# Designing a minibinder against an Actinomycetes polyketide cyclase/dehydrase

Target sequence: MTTLTKHTHSIHIDAPVQKVFGWIEVPANYVSVMQALESSALDLAEVTTTPEGTVADYKIKFRELGMHLTATMTREDYVRNERITDHSSLGVFHMMFVEPDDTGTKLTFVWDASKLMKMIDATFYHTDKHIDQALEKIKKEVEALS

Starting binder sequence: FIYMIIKSLKEPKEQEEFYKKLVKEAKKNARKYFDELFKSEKEFKDWMKEFKRLVREELEKNN

Predicted structure:
Amino acid sequence: MTTLTKHTHSIHIDAPVQKVFGWIEVPANYVSVMQALESSALDLAEVTTTPEGTVADYKIKFRELGMHLTATMTREDYVRNERITDHSSLGVFHMMFVEPDDTGTKLTFVWDASKLMKMIDATFYHTDKHIDQALEKIKKEVEALS
Amino acid sequence: FIYMIIKSLKEPKEQEEFYKKLVKEAKKNARKYFDELFKSEKEFKDWMKEFKRLVREELEKNN
């Protein structure tokens, strides 16, 4: 079981695709979900845009074990109201895509990483266990807007 | 966060100390979750060998 379907999670959100996508594409909103689920201090910093005005990359600053660390998240694929792929300087990528369903939006989150990072995750972090909690928080935040 | 520490360590002595601690803890955790991660003792040993190799390789990129 080595396909992307192993690290794929979905949730239904009672809001139009445009509202869901408009919320998740903003780095501050995405980072707020991570802040709510992580006990460590992390902050959004330095958002860079393309000439077209979309997000090109953003930085997340961490404080862990007395060290100040910075990850760069690069938005490698972006299709408005469809999908986003962000690749981190940590060797993790995640893809979010939205599609309409009967009464709202199906949001799908996929992650993958370098072999080393997946080995670290399997023994230290267990990312898949926490993804559904993150999606539920996104659902609540977006539905509160409608 | 472990991966970010790997990318930040530049001093060879600190790298070696961190490598030893990381490998020891990873082995402990891999044993704890053995039934979820591995089908055999051989698979565990191969995994540990590859983990050690990859950590060392990534640390050496900082030099």
């Amino acid at each position: 079981m080595t396909t992307l379907t192993k690290h794929t999670h979905s949730i239904h959100i009672d809001a139009p695709v445009q509202k869901v996508f408009g919320w998740i594409e903003v780095p501050a909103n995405y980072v707020s979900v991570m802040q709510a689920l992580e006990s460590s201090a992390l902050d959004l910093a330095e958002v860079t845009t393309t000439p077209e005005g979309t997000v090109a990359d953003y930085k997340i600053k961490f404080r862990e074990l007395g060290m100040h660390l910075t990850a760069t998240m690069t938005r490698e694929d972006y299709v408005r109201n469809e999908r986003i792929t962000d690749h981190s300087s940590l060797g993790v990528f995640h893809m979010m895509f939205v599609e309409p369903d009967d009464t709202g939006t199906k949001l799908t989150f996929v992650w993958d990483a370098s072999k080393l990072m997946k080995m670290i995750d399997a023994t230290f972090y267990h990312t898949d266990k926490h993804i559904d909690q993150a999606l539920e928080k996104i659902k609540k935040e977006v539905e509160a807007l409608s | 966060f472990i991966y970010m520490i790997i990318k930040s360590l530049k001093e060879p002595k600190e790298q070696e100390e961190f490598y030893k601690k990381l490998v020891k803890e990873a082995k402990k955790n891999a044993r704890k979750y053995f039934d979820e991660l591995f089908k055999s003792e051989k698979e565990f040993k191969d995994w540990m060998k590859e983990f050690k190799r990859l950590v060392r390789e990534e640390l050496e990129k900082n030099n």

All structures and effects on binding described here are computed, and none has been tested experimentally.

## Variant 1

Q: What does F1R+L37M do, at the binder's N-terminus and in helix 2?

A: The ranking is essentially unchanged, so the starting design remains the baseline. Phe1 packs against the target's Phe62 and Glu64; Arg1 keeps Phe62, reaches Leu90 and Tyr125, and forms a salt bridge with Glu38. Leu37 only grazes the target's Ala122 and Thr123, whereas Met37 rests on Thr123. The added contacts bring no net gain.

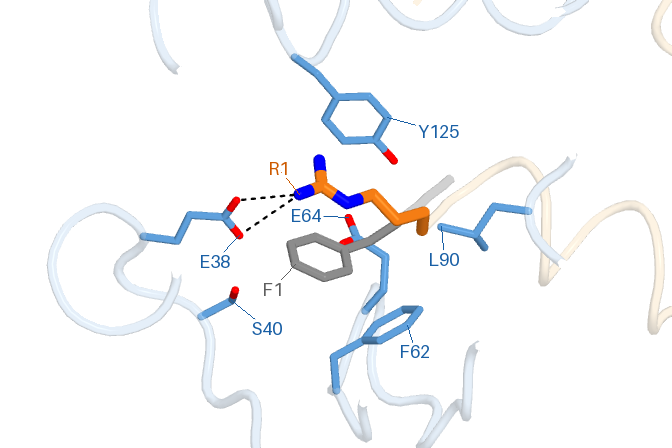
F1R near the target's Glu38, Phe62, Leu90 and Tyr125, with the old side chain gray, the new one orange and target residues blue. Dashes in these pictures mark polar contacts in a single prediction; only those that persist from model to model count as bonds in the text.

## Variant 2

Q: What happens when F1G removes the N-terminal side chain?

A: The modelled interaction gets stronger, and F1G enters the baseline. The ring's packing against the target's Phe62 and Glu64 gives way to a backbone hydrogen bond with Glu64. Glycine's flexibility may help the terminus settle against this strand.

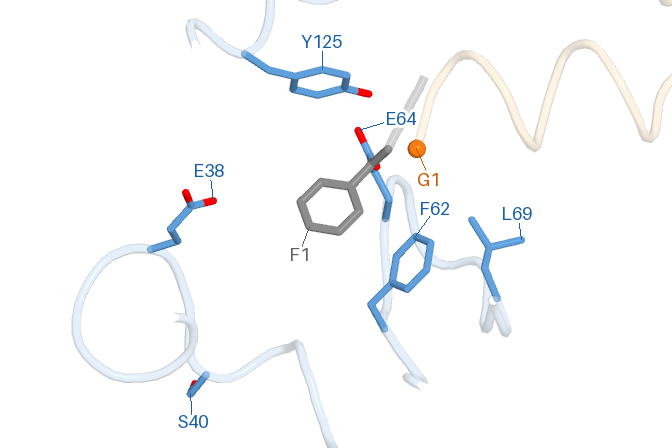
F1G with the target's Phe62, Glu64 and Tyr125.

## Variant 3

Q: How does M4N, in helix 1, compare with the baseline?

A: It is predicted to bind more weakly and is dropped. Met4 lies against the target's Phe62, Leu69 and Leu90, but Asn4 reaches only Leu90. A short, polar amide probably covers this hydrophobic patch poorly.

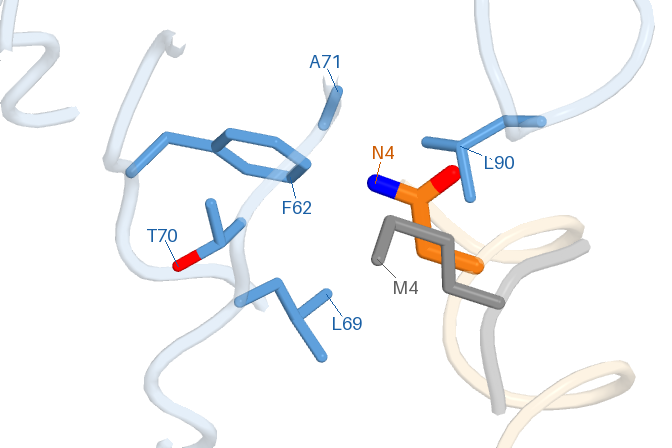
M4N with the target's Phe62, Leu69 and Leu90.

## Variant 4

Q: What is the effect of A30L in helix 2?

A: The mutation is computed to be unfavorable, so Ala30 stays. Leu30 packs against the target's Thr123, which alanine only brushes. However, the binder's Asn29 and Trp47 lose their packing on Thr123, and its Tyr33 loses the target's His126. The extra bulk seems to displace neighboring contacts.

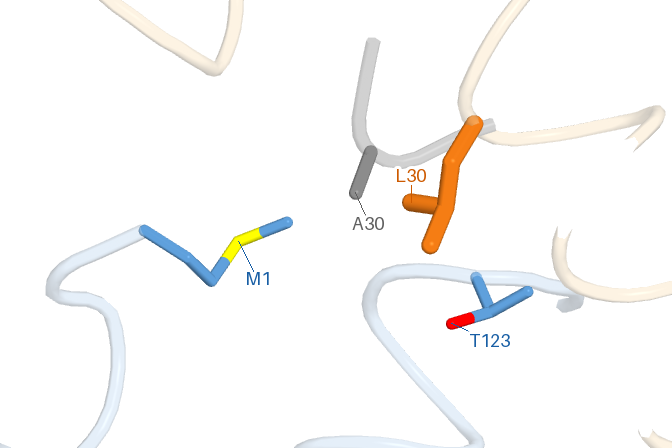
A30L beside the target's Thr123.

## Variant 5

Q: How does W47Y fare in helix 3?

A: It ranks about level with the baseline, which keeps Trp47. Both rings pack against the target's Met119 and Thr123, and tyrosine adds hydrogen bonds to Thr123 and the Met119 backbone. Aromatic packing may be what matters, since new hydrogen bonds can merely replace those made with water.

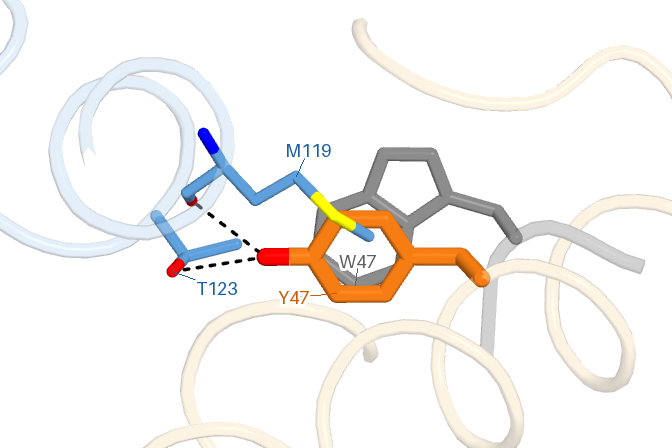
W47Y with the target's Met119 and Thr123.

## Variant 6

Q: What follows from A26L+E50Q, in helices 2 and 3?

A: The pair is predicted to impair binding severely and is discarded. In the baseline, Ala26 touches the target's Phe124, while Glu50 packs against Lys115 and Met119 and forms a salt bridge with the lysine. The variant has no reliable modelled placement. Losing the charge is a plausible cause, but neither mutation is tested alone.

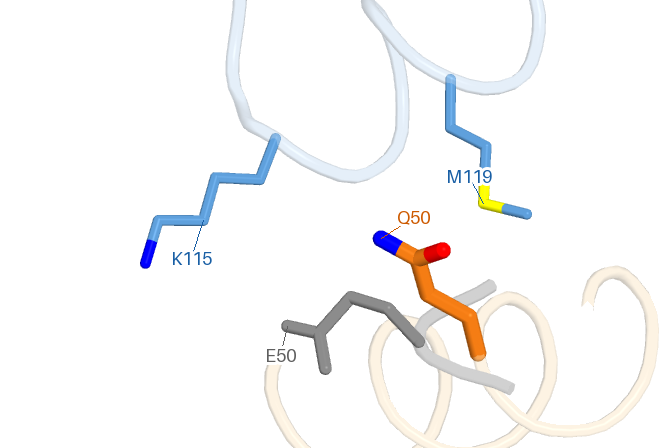
E50Q with the target's Lys115 and Met119.

## Variant 7

Q: What does A26W+L54I do in those same helices?

A: Predicted binding hardly changes, and the baseline stands. Trp26 keeps alanine's contact with the target's Phe124, packs against Thr123, and hydrogen-bonds to Thr123 and the Met119 backbone. Ile54, like leucine, touches Lys115 and Leu116. The binder's Leu37 and Trp47 gain packing on the target's Ala122, while Trp47 loses Thr123. Position 26 can evidently hold a large residue, so size alone is unlikely to explain variant 6.

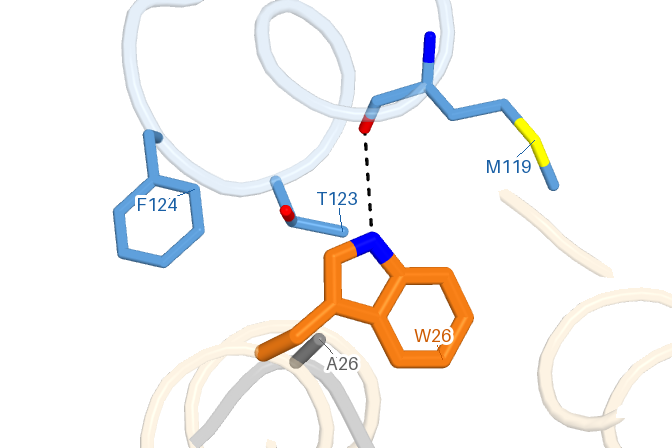
A26W with the target's Met119, Thr123 and Phe124.

## Variant 8

Q: How does N29F, in helix 2, affect the interaction?

A: The modelled interaction gets much weaker, and Asn29 is retained. Asparagine packs against the target's Thr123 and hydrogen-bonds to its backbone. Phe29 touches Thr123 and Phe124 but cannot make that bond. Backbone groups near the end of a helix often need a polar partner, which may explain the loss.

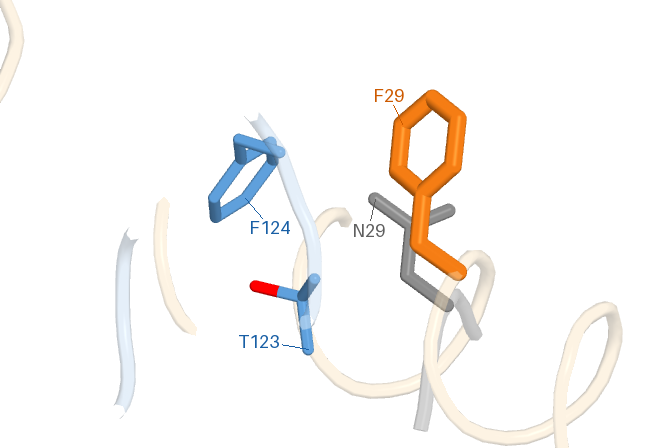
N29F with the target's Thr123 and Phe124.

## Variant 9

Q: What happens when E58D shortens an acidic side chain in helix 3?

A: The ranking holds steady, and Glu58 stays. Either residue packs against the target's Leu116. Elsewhere, the binder's Ile5 gains Leu69, Tyr3 loses Met117, and Gly1 and Ile2 lose their backbone hydrogen bonds to Glu64 and Tyr125. This suggests that those bonds are not indispensable.

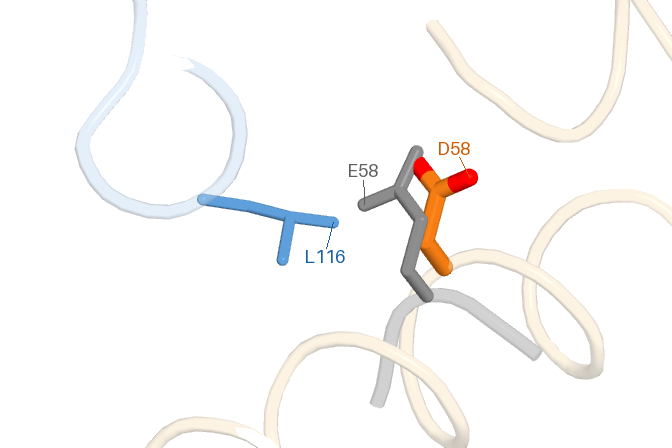
E58D beside the target's Leu116.

## Variant 10

Q: How does I2V compare, at the start of helix 1?

A: It is computed to be roughly neutral and is not adopted. Ile2 packs against the target's Ile120, Phe124 and Tyr125. The shorter Val2 packs only against Ile120 but keeps the backbone hydrogen bond to Tyr125, so isoleucine's extra reach appears to add little.

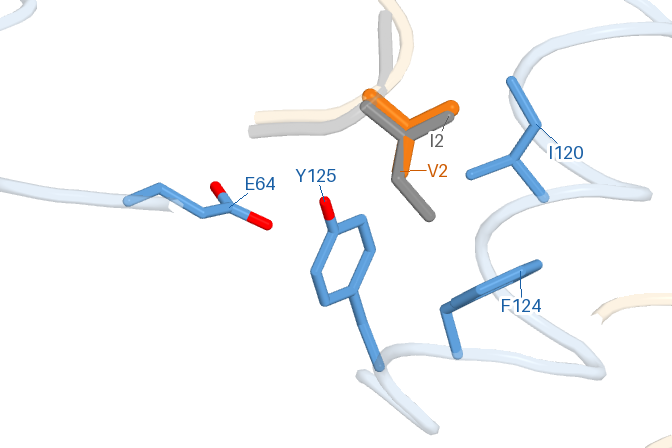
I2V with the target's Ile120, Phe124 and Tyr125.

## Variant 11

Q: What does A30Q do in helix 2?

A: It ranks far lower and is set aside. Ala30 lightly touches the target's Thr123; with glutamine, the binder's position on the target becomes uncertain. Taken with A30L, this suggests too little room for a longer side chain, polar or hydrophobic.

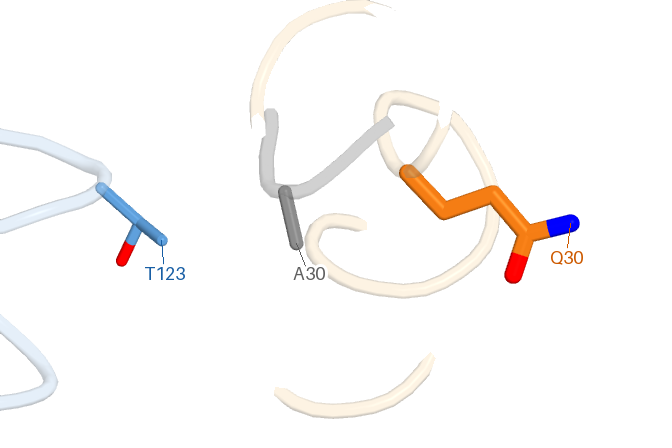
A30Q beside the target's Thr123, with the variant superimposed on the earlier design's pose.

## Variant 12

Q: What is the effect of Y33R, farther along helix 2?

A: Y33R is predicted to improve binding and joins F1G in the baseline. Tyr33 simply packs against the target's His126. Arg33 keeps that contact and hydrogen-bonds to both His126 and the Ala122 backbone. A long, flexible hydrogen-bond donor seems well suited to the place where the target's helix gives way to a loop.

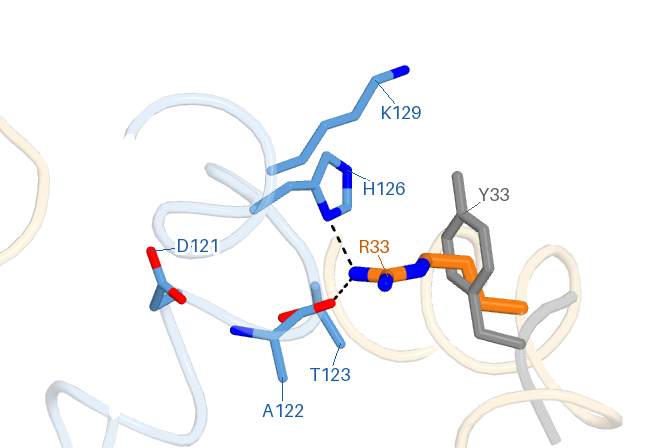
Y33R with the target's Ala122, Thr123 and His126.

## Variant 13

Q: How does G1A+A30Q fare, at the N-terminus and in helix 2?

A: The combination is computed to be highly unfavorable, and the baseline is unchanged. Gly1 normally hydrogen-bonds to the target's Glu64 and Ala30 sits near Thr123, but this variant yields no dependable arrangement of the complex. A30Q alone does the same in variant 11, so the effect of G1A remains unknown.

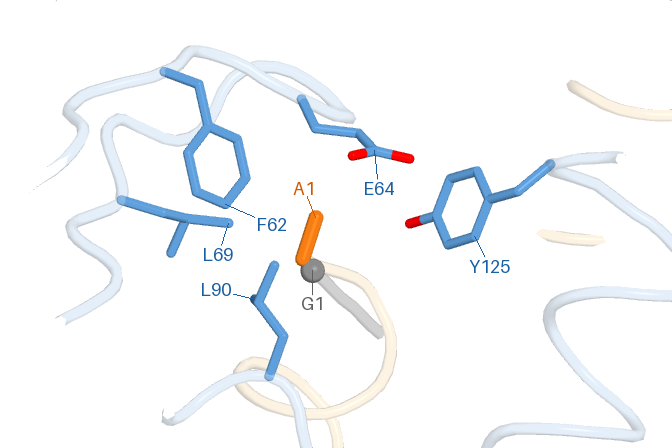
G1A with the target's Phe62, Glu64 and Tyr125.

## Variant 14

Q: What comes of E25M+K27A, both in helix 2?

A: This variant is predicted to bind more tightly and becomes the baseline. Glu25 packs against the target's Phe124, while Met25 spans Phe124 and Leu65. Neither Lys27 nor Ala27 contacts the target consistently. Replacing a charge with a flexible nonpolar chain between hydrophobic residues plausibly helps, but alanine could also stabilize the helix, and the two effects cannot be separated.

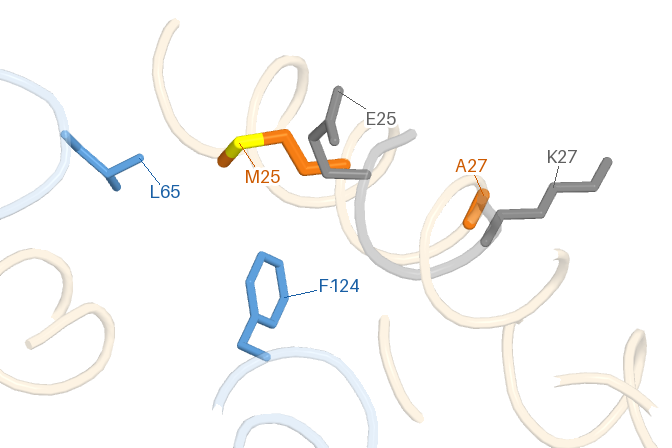
E25M+K27A with the target's Leu65 and Phe124.

## Variant 15

Q: What happens when M25F puts a ring at that helix 2 position?

A: The modelled interaction weakens sharply, so Met25 stays. Phe25 keeps the contact with the target's Phe124 but loses Leu65. Hydrophobicity alone seems insufficient: a rigid ring may not fit where methionine can bend.

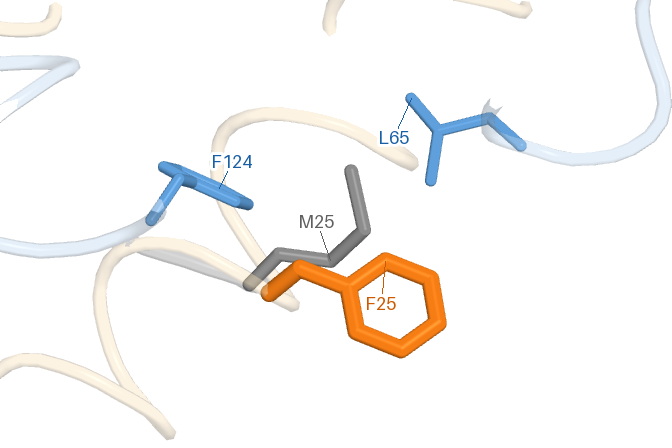
M25F with the target's Leu65 and Phe124.

## Variant 16

Q: How does M4L compare, in helix 1?

A: There is no appreciable change in rank, and Met4 is kept. In the current baseline it packs against the target's Ala71, Ser89 and Leu90, as does Leu4. The binder's Phe18 also gains contact with Leu65. Together with M4N, this points to a need for nonpolar bulk rather than methionine specifically.

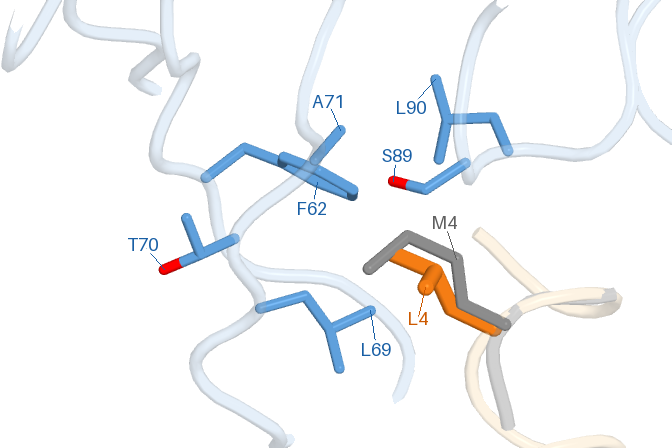
M4L with the target's Ala71, Ser89 and Leu90.

## Variant 17

Q: What does Y3Q+E50I do, in helices 1 and 3?

A: It ranks far lower, and neither mutation is carried forward. Tyr3 packs against the target's Leu90 and Gly91, whereas Gln3 touches Met117 instead. Ile50 keeps Met119 but loses glutamate's packing and salt bridge with Lys115. The binder's Met4 also loses Ala71 and Ser89. Either mutation could be responsible, although variant 6 also removes the charge at position 50.

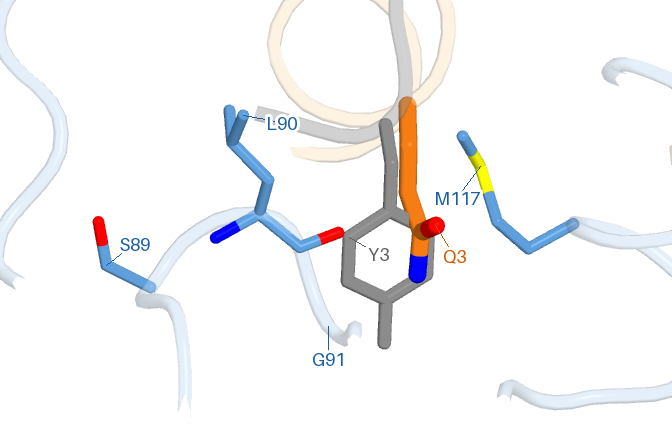
Y3Q with the target's Leu90, Gly91 and Met117.

## The best design

The best design carries F1G+E25M+K27A+Y33R. It ranks far higher than the starting binder, and its interface is predicted with confidence.

Final binder sequence: GIYMIIKSLKEPKEQEEFYKKLVKMAAKNARKRFDELFKSEKEFKDWMKEFKRLVREELEKNN

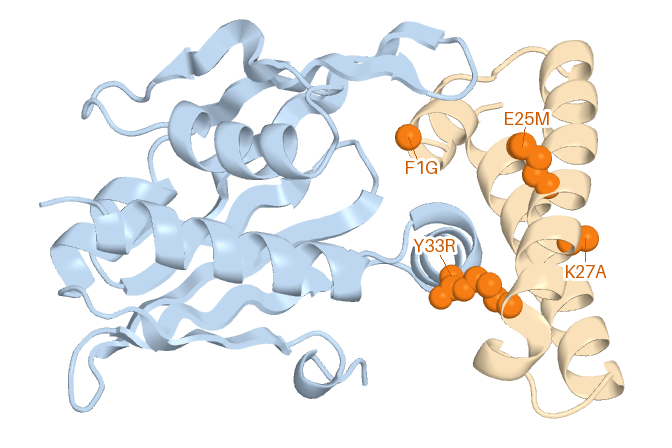
The final complex, with the target pale blue, the binder pale orange and side chains that differ from the start shown as orange spheres.

## What this target wants from a binder

The predictions favor mostly hydrophobic coverage of the target's Lys115–Tyr125 helix and nearby strands and loops, with polar groups at the helix ends.

At the binder's N-terminus, they favor glycine beside the target's Glu64. Isoleucine or valine at position 2 covers Ile120, and methionine or leucine at position 4 covers Leu90. Tyr3 and Ile5 extend the packing to Gly91 and Met67.

In helix 2, the binder's Leu22, Met25 and Ala26 surround the target's Phe124, with flexible Met25 also reaching Leu65. The models prefer hydrogen bonding from Asn29 to the Thr123 backbone and from Arg33 to Ala122 and His126, with a small alanine at position 30.

In helix 3, tryptophan or tyrosine suits position 47, against the target's Met119 and Thr123. The binder's Phe51, Leu54 and Glu58 cover Leu116. Glu50 pairs with Lys115 and appears worth keeping, though it is never mutated alone.

The predictions argue against asparagine at position 4, phenylalanine at 25 or 29, and longer side chains at 30. Additional contacts alone do not reliably strengthen the modelled interaction.